A helical glutamate lies at the heart of this site on the DUF2513 domain-containing protein from Bacillota, where both CDR2 and CDR3 of the starting nanobody meet it. The nanobody's framework rests on leucines at the target's C-terminal end.

Target sequence: MKLNINCVRDTLIALENMSSLEDGLTPKYLSIEDFENNQNTSKYSKKEIVYTLKKLKEGGLIIANFQYADNELYMATITELTYEGHQYLETISNSKIFDMAMNKLDELGSGVTLDILKALCTKLLKEKLGL

Starting nanobody: EVQLVESGGGLVQAGGSLRLSCAASGFTLSNYVVTWYRQAPGKEREWVAAILRYGDTYYADSVKGRFTISRDNSKNTVYLQMNSLKPEDTAVYYCNVYLLRSDDDDDNYWGQGTQVTVSS

Here is the predicted structure of the unmutated complex.
Amino acid sequence: MKLNINCVRDTLIALENMSSLEDGLTPKYLSIEDFENNQNTSKYSKKEIVYTLKKLKEGGLIIANFQYADNELYMATITELTYEGHQYLETISNSKIFDMAMNKLDELGSGVTLDILKALCTKLLKEKLGL
Amino acid sequence: EVQLVESGGGLVQAGGSLRLSCAASGFTLSNYVVTWYRQAPGKEREWVAAILRYGDTYYADSVKGRFTISRDNSKNTVYLQMNSLKPEDTAVYYCNVYLLRSDDDDDNYWGQGTQVTVSS
């Protein structure tokens, strides 16, 4: 599966909005179903949501655990963005800058990574600020 | 009432230091990208430094290594520490706030500016 950068951005936004502290200051534990039902992420398949969440965890952007039994996802718990996850989302969060980044990435073809997306959005942000 | 107020400008000898402040009232500065610009007489306004909501910083090449932008959200204030000042740093310094999460330029506010004069 290839990383869908629209799903990346939508998943990070959904997680930011859904994450909270419960009574006793324990993090709210989110499931894959919470993302399937979230208005930002419901348009993506379960497989695409799971793939995206796994890559975001591998990238250090979110706190999540995935447990498998017999090659099936047994349990997934997602709680929050990491500090690096907040920084990453901020860089890609402006929809106009993100859309411009998407258009440029379509010109480049395949092989988009989380780092390439951040670098391009950073460049476009600097241009907007007058650098 | 929404206000941005720059302060901390003044006259300083070359090699000296100043710390500029950009204080917000009427809104929460922590939600904004804060940018310092400067304008010398007869020149166009130029970008100096920016700080994003979660602490990423960017600098113009002319000031990199000498200036440091920082944010204190508890005081609703952004600072520009200017070290090793040069006569060419002489300008009116402005802070600007921009709401990055918004799609439009809804909350693009400017302060009144503070004069920095560096004598040789």
């Amino acid at each position: 599966m290839k990383l869908n950068i629209n799903c990346v951005r939508d998943t990070l936004i959904a997680l930011e909005n859904m994450s909270s502290l419960e009574d006793g200051l324990t993090p709210k534990y989110l499931s894959i179903e919470d993302f399937e039902n979230n208005q930002n992420t419901s348009k993506y398949s379960k497989k695409e949501i799971v793939y995206t969440l796994k890559k975001l965890k591998e990238g250090g952007l979110i706190i999540a655990n995935f447990q498998y039994a017999d090659n099936e996802l047994y349990m997934a718990t997602i709680t929050e963005l990491t500090y690096e996850g907040h920084q990453y989302l901020e860089t890609i969060s402006n929809s106009k800058i993100f859309d411009m980044a998407m258009n440029k990435l379509d010109e480049l073809g395949s092989g988009v990574t989380l780092d390439i997306l951040k670098a391009l959005c950073t460049k476009l942000l600097k241009e907007k600020l007058g650098l | 009432e929404v206000q941005l107020v720059e302060s901390g400008g003044g006259l300083v000898q070359a090699g000296g230091s100043l710390r500029l402040s950009c204080a917000a009232s009427g809104f929460t500065l922590s939600n904004y990208v804060v940018t310092w610009y400067r304008q010398a007489p007869g020149k166009e306004r130029e970008w100096v430094a920016a700080i994003l909501r979660y602490g990423d910083t960017y600098y113009a090449d002319s000031v990199k290594g000498r200036f440091t932008i920082s944010r204190d959200n508890s005081k609703n204030t952004v600072y520009l520490q200017m070290n090793s000042l040069k006569p060419e740093d002489t300008a009116v310094y402005y802070c600007n706030v921009y709401l990055l999460r918004s799609d439009d330029d809804d909350d693009n506010y400017w302060g009144q500016g503070t004069q920095v004069t560096v004598s040789s």

Residues are numbered sequentially along each chain, with no antibody scheme, which makes that glutamate the target's E90. Every structure and effect described here is computed, and none is measured.

The first step is Y58W in CDR2, where the tyrosine lies against the target's T122 and K126. The swap is predicted to improve binding and enters the working design. Tryptophan keeps both contacts and extends to target L125 and L129, although binder L52 loses touch with L125. The larger ring probably covers this leucine-rich surface more fully.

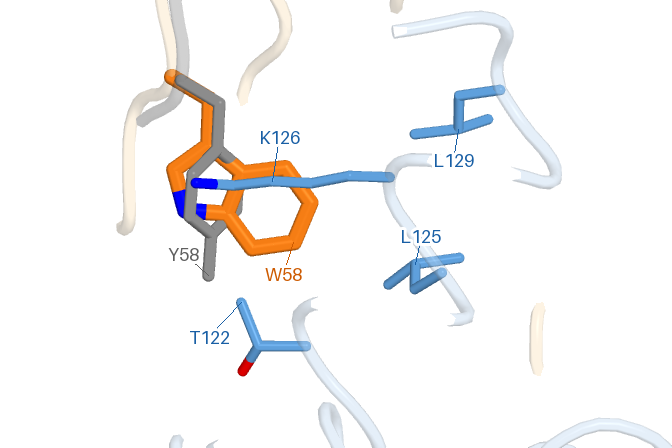
Y58W beside T122, L125, K126 and L129, with the old side chain gray, the new one orange and target residues blue. Throughout, dashed lines are the polar contacts of just the one model drawn; the description keeps to bonds found in a majority of the models.

Next comes V33H/Y98N. In CDR1, V33 only grazes target E90 and L129, while Y98 in CDR3 hydrogen-bonds to target N94 and leans on K128. The modelled interaction gets much weaker, and the pair is dropped. The variant has no reliable placement on the target. Polar groups near the leucines or the missing ring could be responsible, but the two swaps cannot be separated.

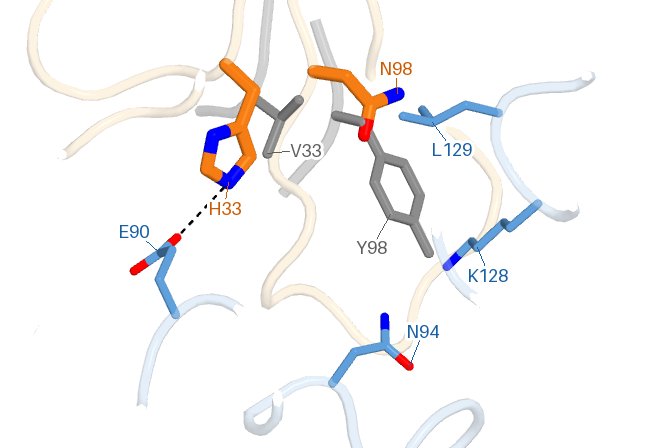
V33H/Y98N with target E90, N94, K128 and L129.

Y98E changes the same tyrosine alone, putting an acid beside target N94 and K128. This is predicted to impair binding, so tyrosine stays. The glutamate forms a salt bridge with K128, and binder D103 gains contacts with target N94 and K96. However, binder L100 comes away from target E90, and binder D105 loses its salt bridge to K96. The new charge pair apparently does not repay these losses.

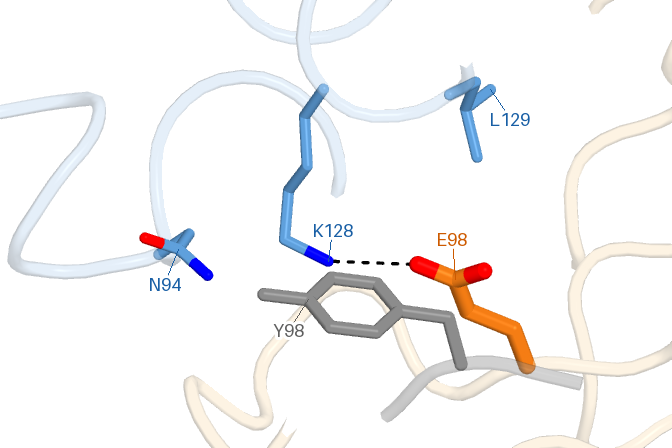
Y98E with target N94, K128 and L129.

In CDR2, Y54D replaces a ring that rests against target H86, Q87 and E90. The tyrosine also hydrogen-bonds to H86 and has backbone hydrogen bonds with target Y83, Q87 and E90. The swap is predicted to impair binding severely and is set aside. No dependable pose emerges, but aspartate plausibly gives up the packing while bringing a repelling charge near E90.

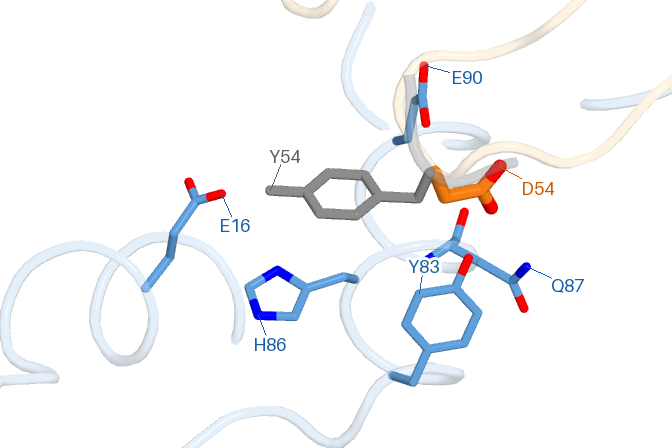
Y54D laid onto the earlier design's pose, with target E16, Y83, H86, Q87 and E90.

L100Y alters a CDR3 leucine that nestles among target E90, N94 and L125 and makes a backbone hydrogen bond with N94. The modelled interaction becomes far weaker, and leucine is kept. The variant's contacts are too uncertain to read, though a long, rigid ring may fit this space poorly.

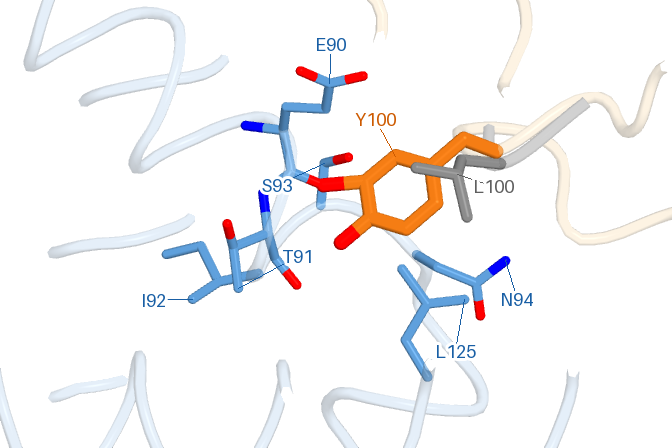
L100Y amid target E90, T91, S93, N94 and L125.

Y98F removes just the hydroxyl from the binder tyrosine that bonds to target N94 and touches K128. Predicted binding is about the same, and the working design retains Y98. Phenylalanine settles against target L129 instead, and binder S102 also loses its backbone bond with N94. The hydroxyl seems dispensable as long as a ring remains to pack nearby.

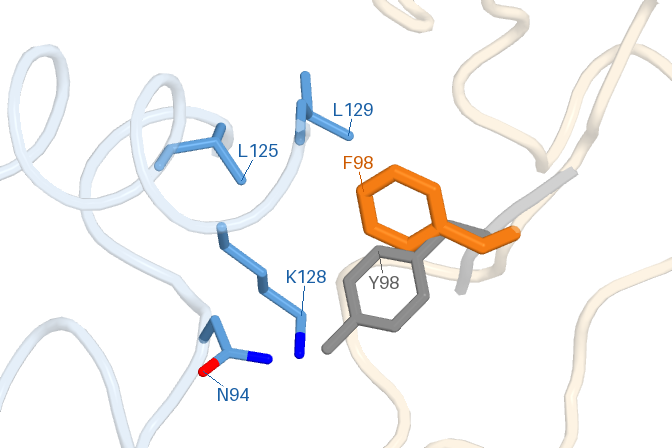
Y98F with target N94, L125, K128 and L129.

The following step, L52K/Y54H, changes two CDR2 residues: the leucine touching target E90 and the tyrosine lying across H86, Q87 and E90. Together they are predicted to impair binding greatly, and neither is kept. The complex cannot be placed with confidence. Lysine might in principle pair with E90, but any such benefit appears outweighed, and either swap could be the cause.

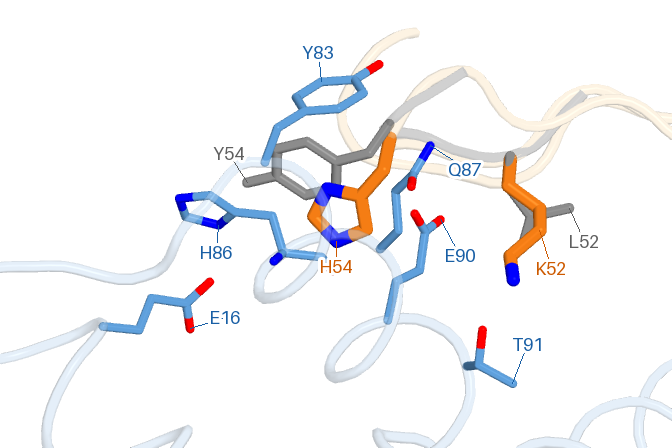
L52K/Y54H superimposed on the earlier pose, near target Y83, H86, Q87, E90 and T91.

L100W puts the largest aromatic side chain where the binder's leucine meets target E90, N94 and L125. The result is a much weaker modelled interaction, and the swap is discarded. There is no trustworthy pose to inspect, but as with tyrosine, the ring's shape is a likely obstacle.

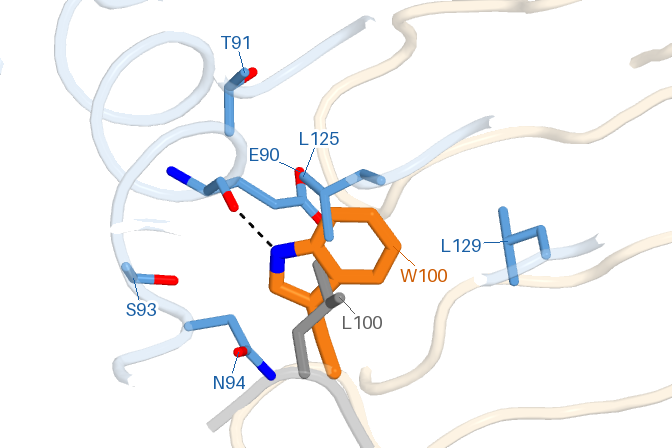
L100W among target E90, S93, N94, L125 and L129.

Further along CDR3, S102L replaces a serine whose link to the target is a backbone hydrogen bond with N94. The modelled interaction gets weaker, so serine remains. Leucine finds no lasting contact, and binder Y98 loses its own bond to N94. Since Y98F shed both bonds at no clear cost, they do not explain this result by themselves; the bulkier residue may disturb the loop.

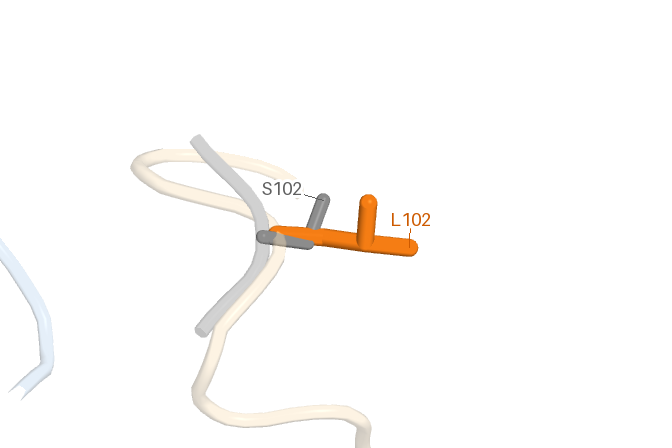
S102L, with no target residue close enough to be drawn.

D56S takes the charge off a CDR2 position whose aspartate hydrogen-bonds to target Q87. Predicted binding hardly moves, and D56 stays in the working design. Serine only brushes Q87, which suggests that this hydrogen bond contributes little.

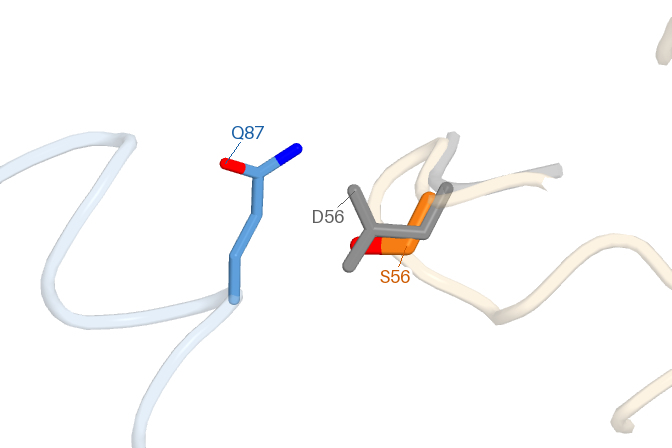
D56S beside target Q87.

With W58Q, a polar amide replaces the binder tryptophan spanning target T122, L125, K126 and L129. The swap is predicted to impair binding sharply and is not carried forward. Although no firm pose is found, the order of tryptophan over tyrosine over glutamine fits a need for broad nonpolar coverage here.

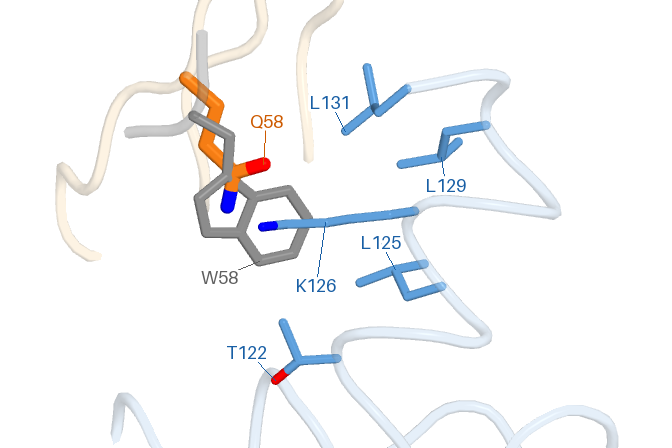
W58Q with target T122, L125, K126, L129 and L131.

L100K introduces a flexible, positive side chain in place of the binder leucine between target E90, N94 and L125. The modelled interaction gets far weaker, leaving L100 in place. No credible pose shows whether lysine reaches E90. Taken with the two aromatic swaps, this suggests that the position needs both a compact shape and nonpolar character.

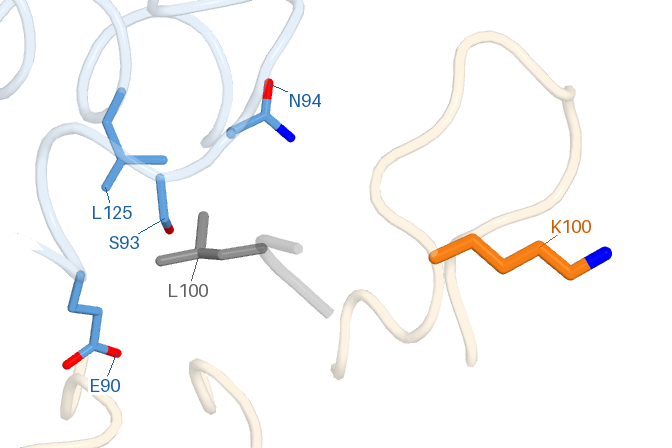
L100K overlaid on the earlier pose, with target E90, S93, N94 and L125.

L52N/Y54F makes the binder's leucine contact with target E90 polar and removes the hydroxyl from the tyrosine that hydrogen-bonds to target H86. This step is predicted to impair binding heavily, and both swaps are dropped. The variant's position on the target is unresolved. Phenylalanine is the milder change chemically, but nothing isolates it from the loss of leucine.

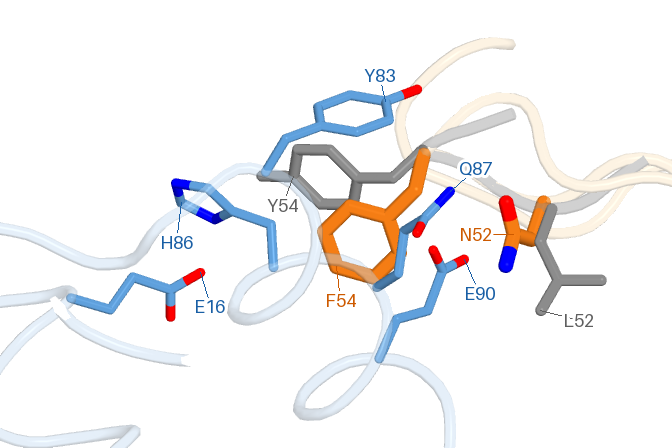
L52N/Y54F laid onto the earlier pose, beside target Y83, H86, Q87 and E90.

D103E lengthens a CDR3 acid that hydrogen-bonds to target S95. The modelled interaction is essentially unchanged, and aspartate is retained. Glutamate preserves the S95 bond and adds a backbone bond with target K96, so either acid seems able to serve here.

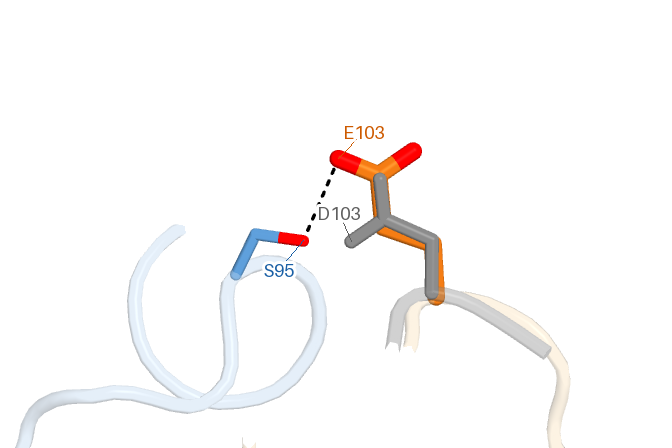
D103E beside target S95.

Y54S leaves a small hydroxyl side chain where the binder's ring covers target H86, Q87 and E90. The modelled interaction weakens greatly, and the swap is rejected. No reliable contacts can be assigned. Because neutral serine fares badly as aspartate did, the missing ring is a likelier common cause than charge.

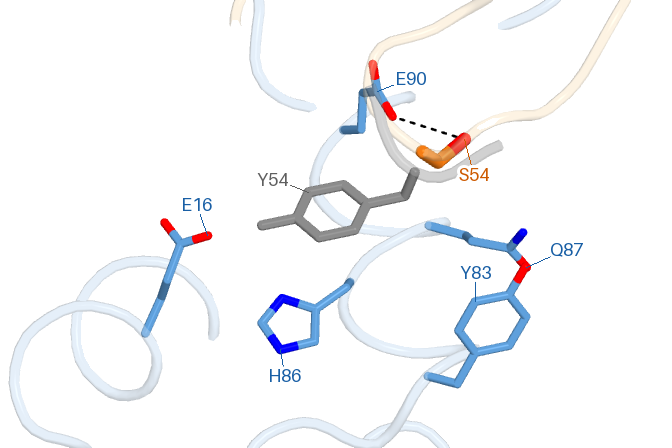
Y54S with target E16, Y83, H86, Q87 and E90.

Next door in CDR2, R53Y replaces an arginine that lies against target E90 and shares a backbone hydrogen bond with it. The swap is predicted to improve binding, and Y53 joins the working design. Tyrosine keeps only the backbone bond, so the contacts do not explain the gain. A positive charge here is apparently unnecessary, despite the nearby acid.

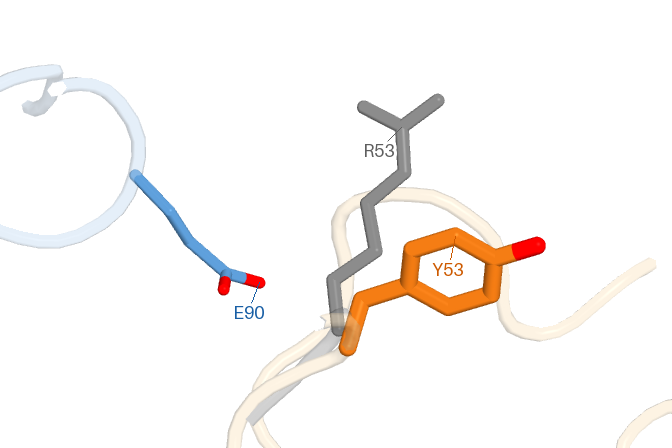
R53Y beside target E90.

Y54W/G55R enlarges two adjacent binder residues. The tyrosine now contacts target Y83, H86, Q87 and E90, with a hydrogen bond to H86, while the glycine just skims Y83. The modelled interaction gets stronger, and both swaps are carried forward. Tryptophan keeps the packing and the backbone bonds without the H86 hydrogen bond, and arginine still scarcely reaches Y83. A broader ring could suit this helix face, but neither swap is tested alone, so the credit belongs to the pair.

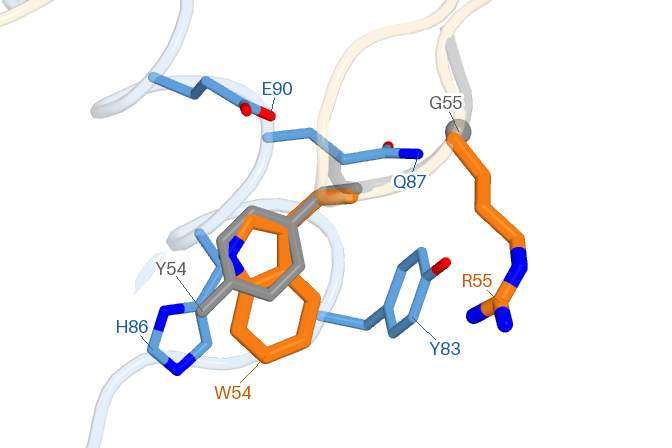
Y54W/G55R with target Y83, H86, Q87 and E90.

D56H changes the CDR2 aspartate, which at this point makes only glancing contact with target Q87 and T91. It is predicted to impair binding, so D56 is kept. Histidine sits more closely against Q87, which does not account for the decline. Its bulk may be at fault, since the small, neutral serine was tolerated, albeit in an earlier design.

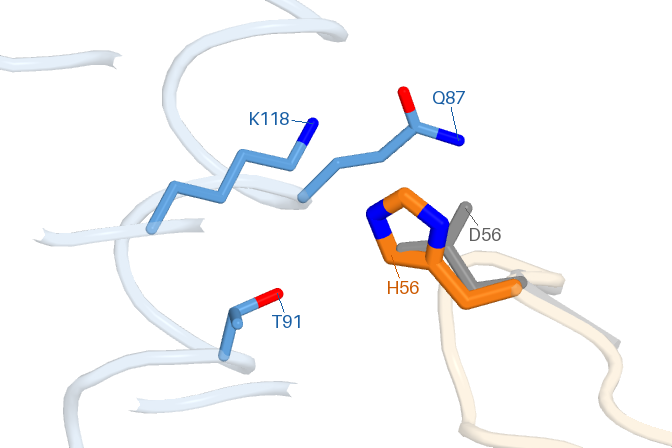
D56H with target Q87, T91 and K118.

The best design overall carries R53Y/Y54W/G55R/Y58W. Its modelled interaction is far stronger than that of the starting nanobody, and its interface is predicted with confidence.

Final nanobody: EVQLVESGGGLVQAGGSLRLSCAASGFTLSNYVVTWYRQAPGKEREWVAAILYWRDTWYADSVKGRFTISRDNSKNTVYLQMNSLKPEDTAVYYCNVYLLRSDDDDDNYWGQGTQVTVSS

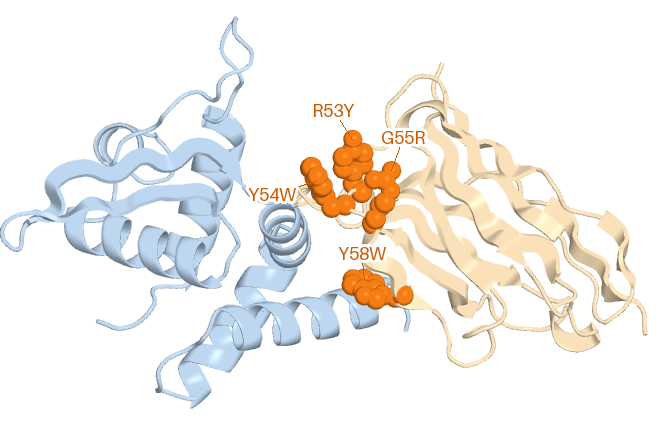
The whole final complex, with the target pale blue, the binder pale orange and side chains that differ from the start as orange spheres.

For this target, the predictions favor large aromatic side chains at binder positions 54 and 58 and leucine at 100. The ring at 54 covers target Y83, H86, Q87 and E90, tryptophan at 58 spans target T122, L125, K126 and L129, and L100 fits between E90 and L125. Position 98 does well with tyrosine or phenylalanine, 53 prefers tyrosine to arginine, and 102 prefers serine to leucine. There is room for aspartate or serine at 56 and for either acid at 103.

Binder V33 and L52 are sensible to keep, though they were changed only in pairs. The framework contacts of Y37 and W47 around target L129 remain untested, as do the salt bridges from binder R101 to target E16 and from binder D105 to target K96 and K128. The predictions disfavor smaller polar residues in place of the rings at 54, 58 and 98, histidine at 56, and aromatics or lysine at 100, however inviting the nearby charge of E90 may look.